The target is a glutamyl-tRNA reductase dimerisation domain-containing protein from Hymenobacter, annotated to tetrapyrrole biosynthesis; the sequence used may be just one domain of it. Its site is mostly helical, a leucine-rich surface interspersed with charged and polar side chains.

Target sequence: MTPTNVNSAEWMGEQATASTIQRLTATLEQLRQEELRRFSKRLAPEEAASLDELTTALVQRVLQSMVGQIGAARQRGNSTPLLQVLSGLFDLNQAAAPVPTV

The starting design is an 81-residue helical minibinder: MSVIGEFLLHLARKLMRFLSFLGDYEKALKRFMEALEEAVKKASKKSKSKKRSKKLKKMFREILEEFEEMFKKDIKKKKKK

Predicted structure:
Amino acid sequence: MTPTNVNSAEWMGEQATASTIQRLTATLEQLRQEELRRFSKRLAPEEAASLDELTTALVQRVLQSMVGQIGAARQRGNSTPLLQVLSGLFDLNQAAAPVPTV
Amino acid sequence: MSVIGEFLLHLARKLMRFLSFLGDYEKALKRFMEALEEAVKKASKKSKSKKRSKKLKKMFREILEEFEEMFKKDIKKKKKK
């Protein structure tokens, strides 16, 4: 059993938030990599390298903004609707999965 | 539109889906444009080349114009209804 009942719900909320952020990070990086891969044949190698750097920084800033908004919603005590919306977005991306599957 | 512009536009549309779910569409566009500007500054610092830095800033401005036009139409649709 859990050693502290007071922290169980808060700990589960922190785990759900952390899991969502990890999934968001992976999803955005996948989107970046797939788009770069799709266009790489039409780019000079130095152009592809520059866009790799630029889009890495761009995705990082977008992710930081989203993490901040999730954190603010969590502090207001209403992060659950936001996490549910993001889960739906992940499911839509999963249905159109850009990563090869069997 | 250039191959570089096409790539960034396609990526931006996918990123905007996530940003727009978190808030107001106008705020999402502003955050995306700020993120793009910061990414360009980072890439320009690494370059150290004035020619390459000018090329990046020109590309950034072209992309901003395309994004503003496209997303202004989406914003007007939501306000008009």

The structures and binding outcomes that follow are all predictions, with no experimental measurement behind them.

The binder's first helix runs along the target from Phe39 and Arg42 at one end to Met66 and Leu89 at the other. Its second helix lies against target Leu54, Leu58 and Arg61. Each mutant is made from the running best and compared with it, and substitutions always refer to the binder.

By the model's reckoning, the p.Ile4Ala mutant is a stronger binder than the starting design. Ile4, early in the first helix, touches target Glu47 and Leu51, while alanine keeps only Leu51. A small side chain that favors helices may sit more easily here than a branched one. This mutant becomes the running best.

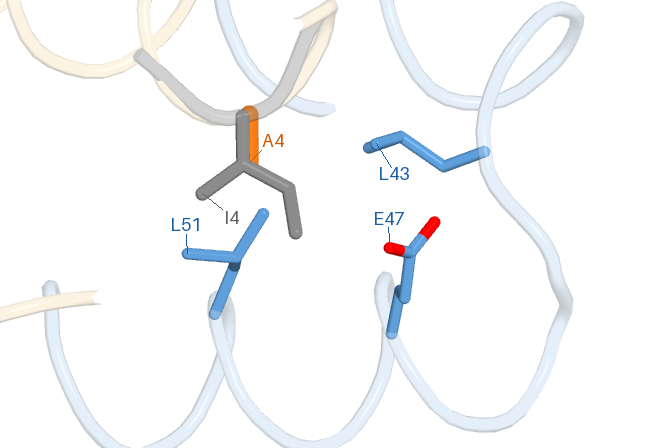
Close-up of p.Ile4Ala near target Leu43, Glu47 and Leu51, with the old side chain gray, the new one orange and target residues blue. In every panel, a dashed line is a polar contact in that particular model; some don't hold up in repeat predictions, and the text doesn't count them.

The p.Leu19Phe mutant is predicted to bind worse and is dropped. Leu19, in the first helix, rests on target Val62; phenylalanine keeps that contact and also reaches Ser65. A rigid ring beside a polar hydroxyl may simply be a poorer fit.

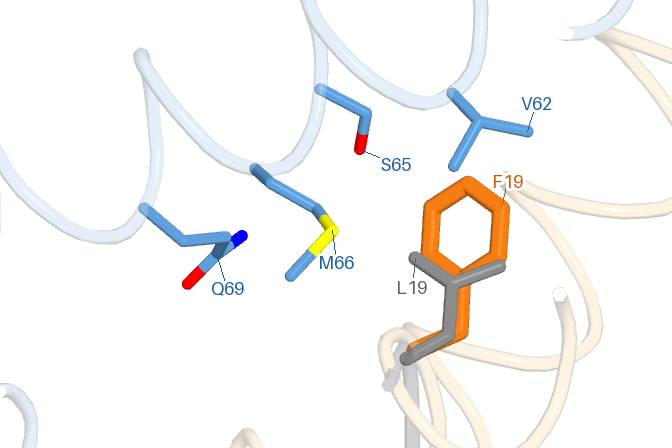
Close-up of p.Leu19Phe with target Val62, Ser65, Met66 and Gln69.

The expected effect on affinity of p.His10Ser with p.Phe21Leu is beneficial. In the first helix, Ser10 retains histidine's contact with target Phe39 and adds a hydrogen bond to Glu35. Leu21 lies against target Val85 and Leu89, as phenylalanine did. The new hydrogen bond is a plausible contributor, but the two substitutions cannot be judged separately. Both are carried forward.

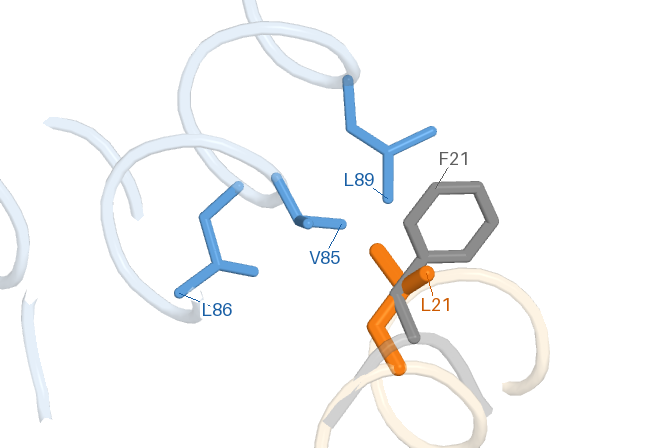
Close-up of p.Phe21Leu with target Val85, Leu86 and Leu89.

The model rates p.Phe18Tyr about as good a binder as the running best. Both rings nestle in the largely nonpolar patch around target Leu24, Leu28, Met66 and Leu89. The added hydroxyl makes no evident hydrogen bond, and Phe18 stays.

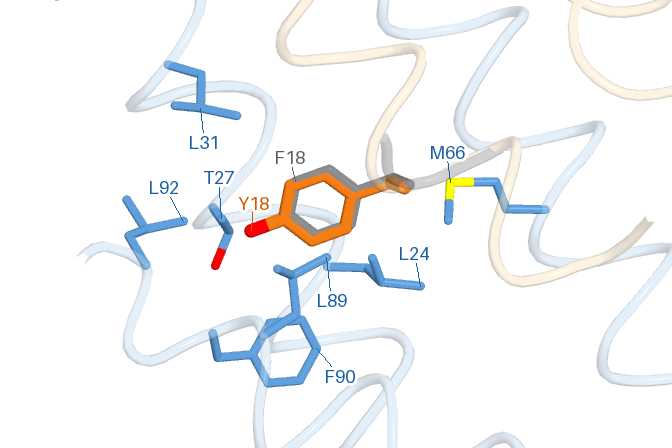
Close-up of p.Phe18Tyr with target Leu24, Thr27, Leu31, Met66 and Leu89.

The p.Phe7Leu mutant is predicted to bind better and is kept. Leucine holds on to target Glu35, Leu36 and Phe39 but gives up the ring's contacts with Leu51 and Thr55. Further along the helix, binder Leu11 gains target Leu31 and binder Leu15 gains Val62, while contacts near the helix end are rearranged. The smaller side chain may let the whole helix settle differently.

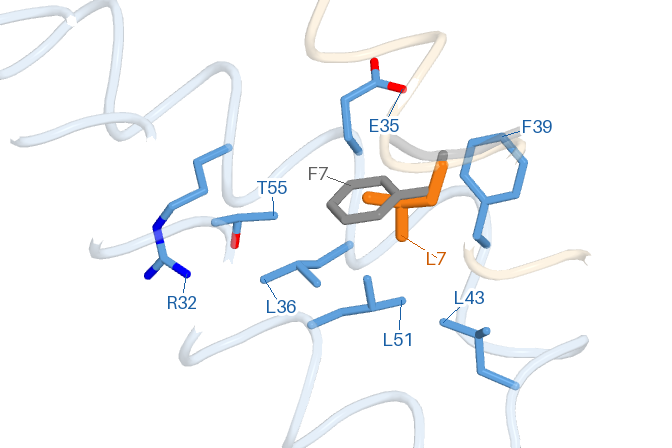
Close-up of p.Phe7Leu with target Glu35, Leu36, Phe39, Leu51 and Thr55.

For p.Phe32Asp with p.Ala43Ser, the computed effect on affinity is strongly detrimental. In the second helix, Phe32 covers target Leu58 and Ala43 meets target Leu54, but the model cannot place the mutant reliably. Putting a carboxylate against leucine is the likelier problem, although serine may contribute. Neither is kept.

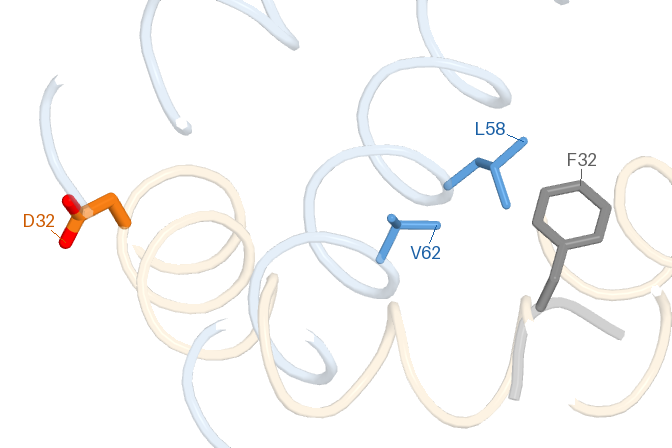
Close-up of p.Phe32Asp laid onto the earlier design's pose, with target Leu58 and Val62.

By the model's reckoning, p.Val3Glu is a much weaker binder than the running best. Val3 tucks against target Phe39, Arg42 and Leu43. Glutamate forms a salt bridge with Arg42 but leaves the two hydrophobic partners, and binder Glu6 loses its own bridge to that arginine. The substitution apparently gives up nonpolar packing only to relocate an ion pair, and it is discarded.

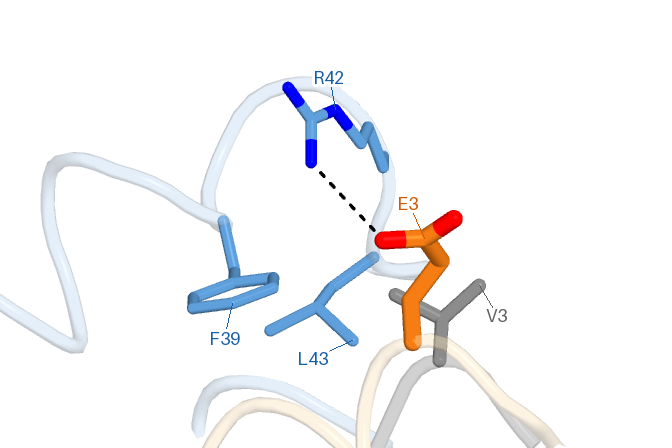
Close-up of p.Val3Glu with target Phe39, Arg42 and Leu43.

The p.Ala43Lys mutant is predicted to bind far worse and is dropped. Lysine trades alanine's contact with target Leu54 for a hydrogen bond to Ser50 and a salt bridge to Glu53. Meanwhile, binder Arg52 loses its hydrogen bond to target Ser50. The long side chain may be competing for a partner that was already satisfied.

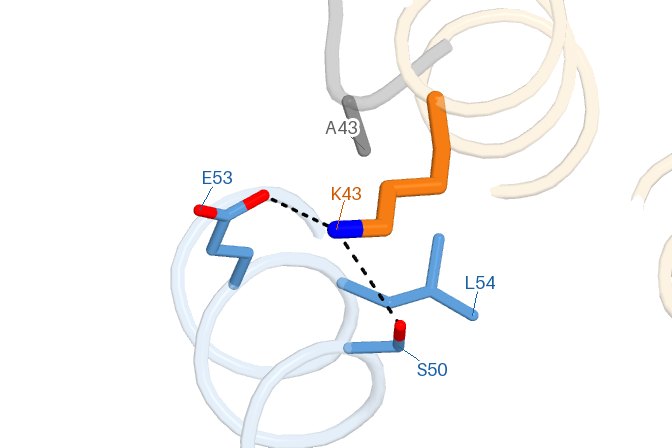
Close-up of p.Ala43Lys with target Ser50, Glu53 and Leu54.

No real effect on affinity is expected from p.Phe18Ile. Isoleucine keeps target Leu28 and Met66 but no longer reaches Leu24, Thr27, Leu89 or Leu92. The contacts do not explain why this loss costs so little. Phe18 remains, though the position evidently tolerates varied hydrophobic shapes.

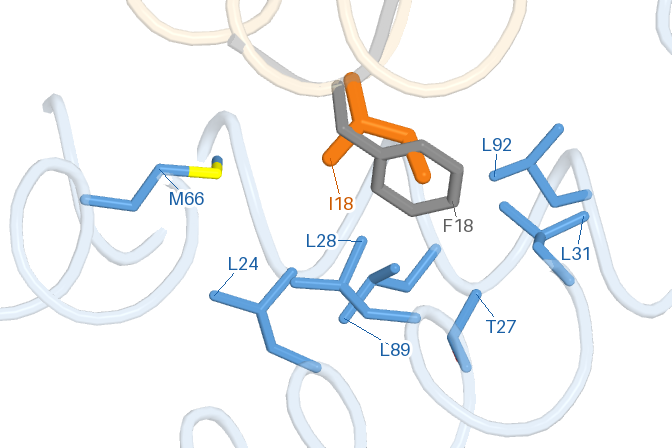
Close-up of p.Phe18Ile with target Leu24, Leu28, Met66, Leu89 and Leu92.

The model makes p.Leu7Phe with p.Arg17Thr a weaker binder than the running best. The restored ring regains target Leu51 and Thr55, while binder Leu11 and Leu15 lose target Leu31 and Val62, reversing the earlier shift. Position 17 has no steady target contact with either residue. Suspicion therefore falls on the ring, though threonine could also weaken the helix. Both are discarded.

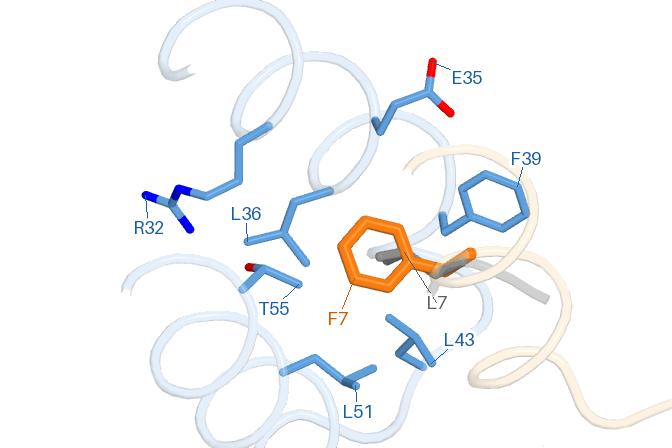
Close-up of p.Leu7Phe with target Glu35, Leu36, Phe39, Leu51 and Thr55.

Combining p.Arg17Lys with p.Glu38Ile brings no predicted gain or loss. Position 17 still makes no lasting contact, and Ile38 in the second helix leans on target Arg61 as glutamate did. That contact seems not to require a negative charge. The running best is unchanged.

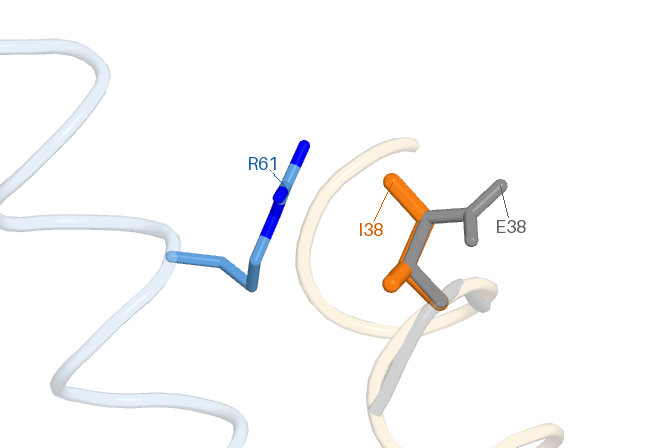
Close-up of p.Glu38Ile with target Arg61.

Together, p.Ala4Val, p.Ser10Ala and p.Leu56Asn have a detrimental computed effect on affinity. Val4 touches target Glu47 again, as the original isoleucine did. Ala10 cannot make the hydrogen bonds that serine now forms with target Glu35 and Arg38. In the third helix, Asn56 loses leucine's contact with target Leu54. Any of these could matter, and none is kept.

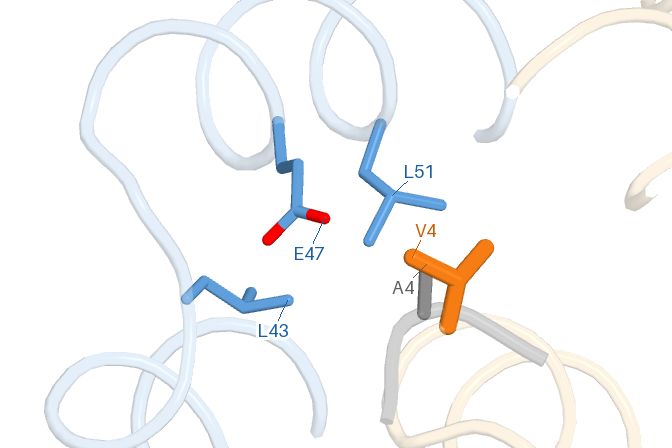
Close-up of p.Ala4Val with target Leu43, Glu47 and Leu51.

By the model's reckoning, p.Leu11Arg with p.Lys14Asn is a far weaker binder, and its position on the target is uncertain. In the running best, Leu11 sits among target Leu31, Arg32, Glu35 and Thr55, and Lys14 forms a salt bridge with Glu35. The mutant removes that lysine and probably forces a charge into a tightly packed spot. It is dropped.

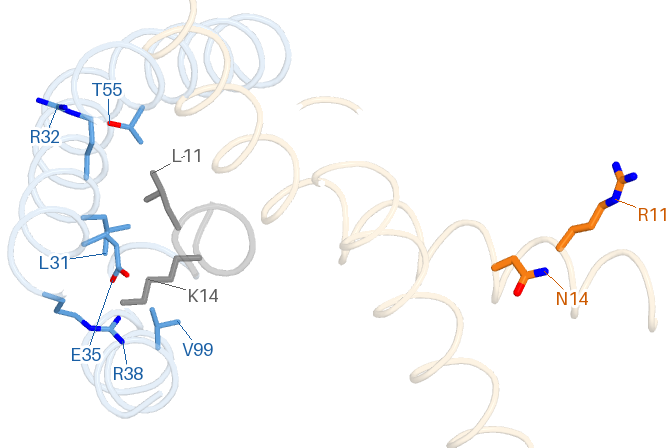
Close-up of p.Leu11Arg and p.Lys14Asn laid onto the earlier design's pose, with target Leu31, Arg32, Glu35, Arg38 and Thr55.

The p.Leu36Phe mutant is predicted to neither gain nor lose. In the second helix, the ring keeps leucine's contact with target Leu58 and adds Leu54, but binder Leu11 and Leu19 lose target Arg32 and Met66, respectively. These changes may cancel out, and the leucine stays.

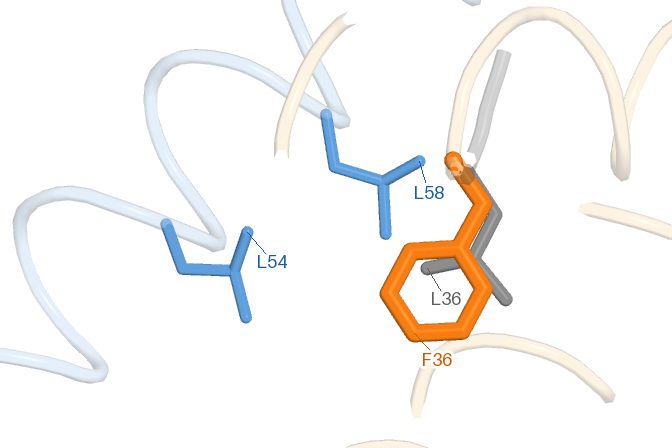
Close-up of p.Leu36Phe with target Leu54 and Leu58.

The expected effect on affinity of p.Leu11Tyr with p.Lys55Arg is strongly detrimental. Tyr11 keeps leucine's partners and adds a hydrogen bond to the backbone of target Leu28, but binder Leu15 loses target Val59. In the third helix, Arg55 preserves lysine's salt bridge to target Glu47. Crowding by the ring is the more plausible cause, though unproven, and both are discarded.

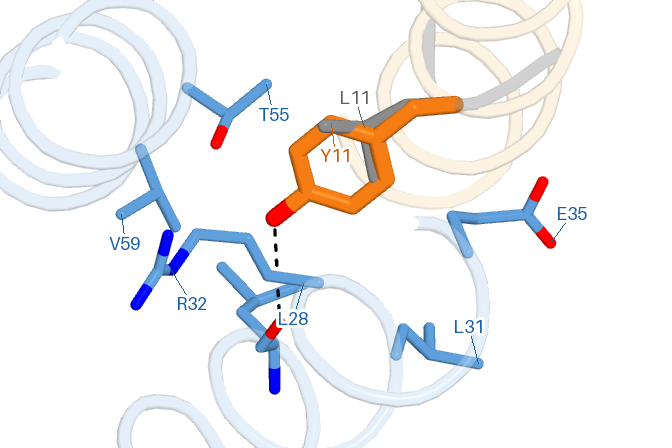
Close-up of p.Leu11Tyr with target Leu28, Leu31, Arg32, Glu35, Thr55 and Val59.

The model rates p.Ala39Tyr with p.Leu56Ile a much weaker binder than the running best. Ala39, in the second helix, fits against target Ala57 and Leu58. Tyrosine hydrogen-bonds to the backbone of target Leu54 but loses Leu58, as does binder Leu15, suggesting that the ring wedges the helices apart. Ile56 also loses leucine's contact with target Leu54, so the cause may be shared. Neither is kept.

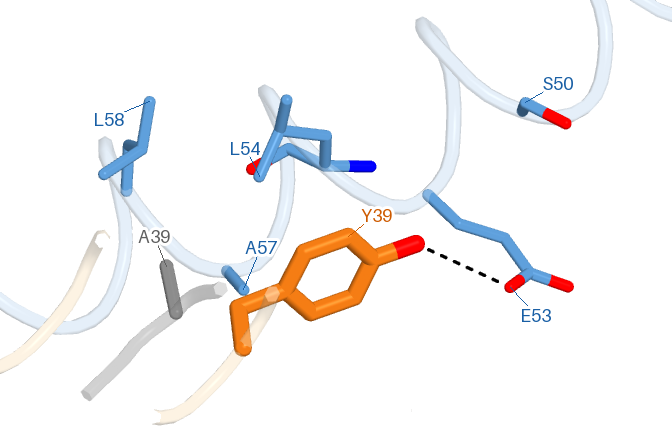
Close-up of p.Ala39Tyr with target Leu54, Ala57 and Leu58.

The mutant carrying p.Leu11Lys and p.Leu22Lys is predicted to bind far worse and is dropped. Leu11 occupies the middle of the first helix's binding face, and Leu22 meets target Met66, Gln69 and Val85 at its end. With lysine at both, no dependable complex emerges, probably because burying their charges is too costly.

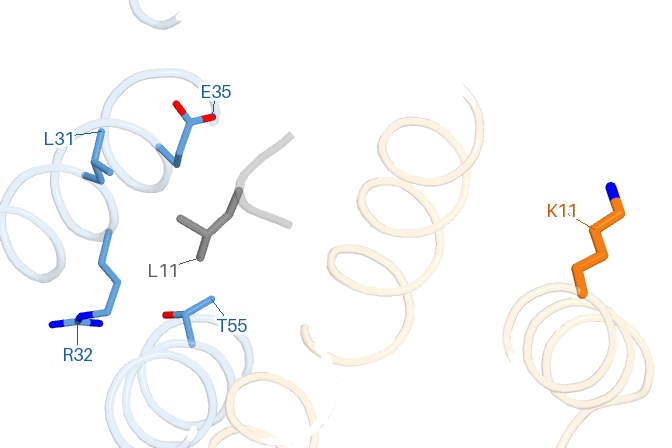
Close-up of p.Leu11Lys laid onto the earlier design's pose, with target Leu31, Arg32, Glu35 and Thr55.

For p.Val40Phe, p.Ala43Thr and p.Met59Leu together, the computed effect on affinity is beneficial. Phe40 and Thr43 both contact target Leu54, like their smaller predecessors, while Leu59 in the third helix only grazes target Leu51, which methionine pressed against. Fuller coverage of Leu54 could explain the gain, but no new partner appears and no single substitution can be credited. All three enter the running best.

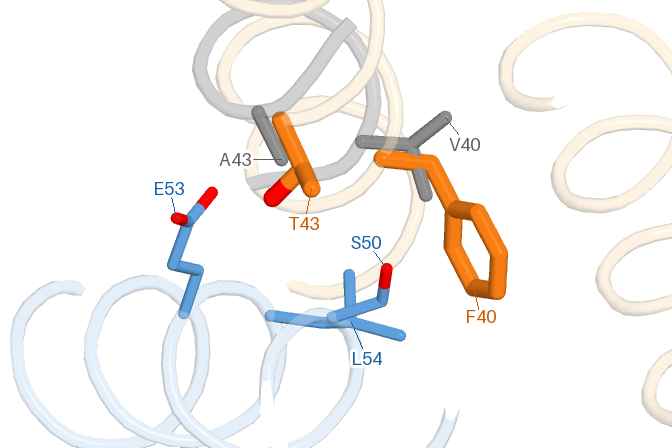
Close-up of p.Val40Phe and p.Ala43Thr with target Ser50, Glu53 and Leu54.

By the model's reckoning, the combination of p.Leu7Phe, p.Leu21Tyr and p.Leu59Ser is a far weaker binder. Phe7 again reaches target Leu51 and Thr55, and binder Leu11 and Leu15 again lose target Leu31 and Val62. Tyr21 adds target Gly88 to leucine's contact with Gln84, and Ser59 loses touch with the target. The recurring pattern implicates Phe7, although the other two may deepen the loss. None is carried forward.

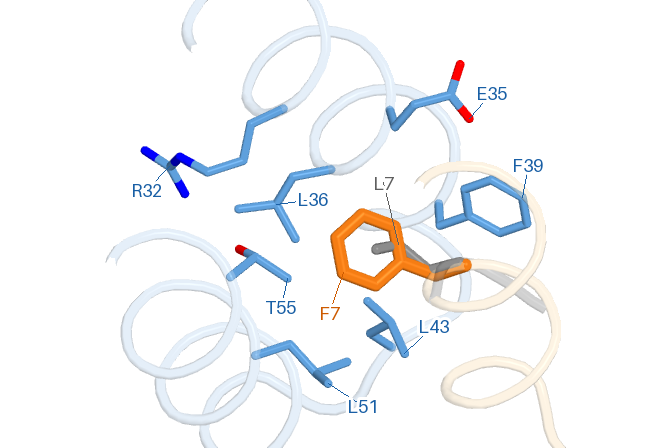
Close-up of p.Leu7Phe with target Glu35, Leu36, Phe39, Leu51 and Thr55.

The best design overall carries p.Ile4Ala, p.Phe7Leu, p.His10Ser, p.Phe21Leu, p.Val40Phe, p.Ala43Thr and p.Met59Leu. It is predicted to bind far better than the starting design, and its interface is modelled with confidence.

Final sequence: MSVAGELLLSLARKLMRFLSLLGDYEKALKRFMEALEEAFKKTSKKSKSKKRSKKLKKLFREILEEFEEMFKKDIKKKKKK

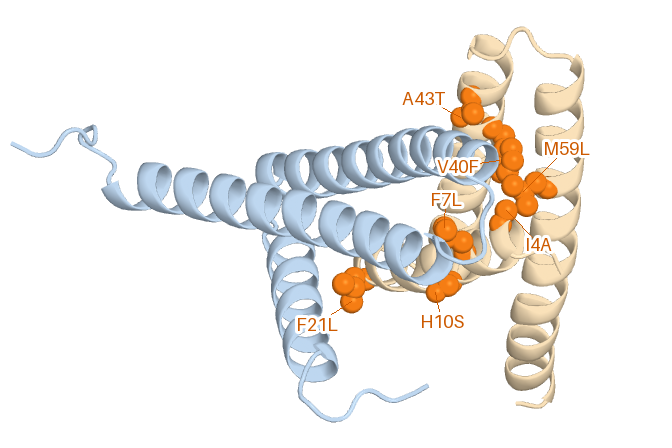
The whole final complex, with the target pale blue, the binder pale orange and the side chains that differ from the start as orange spheres.

Against this target, the predictions favor a first helix with a hydrophobic face of modest bulk: valine at binder position 3, alanine at 4, and leucine at 7, 11 and 19. Leu15 and Leu22 complete that face in the models, and position 18 accepts phenylalanine, tyrosine or isoleucine. Polar contacts run alongside, with binder Glu6 pairing with target Arg42, binder Ser10 with target Glu35 and Arg38, and binder Lys14 with target Glu35.

On the second helix, the favored design covers target Leu54 and Leu58 with Phe32, Leu36, a small Ala39, Phe40 and a compact Thr43, although most of these were tested only in combination. The predictions argue against glutamate at binder position 3, lysine at 43 and phenylalanine at 7 or 19. Less directly, they warn against charges at 11, 22 or 32 and large rings at 11 or 39. A new hydrogen bond or salt bridge is not expected to pay when it disturbs the hydrophobic packing around it.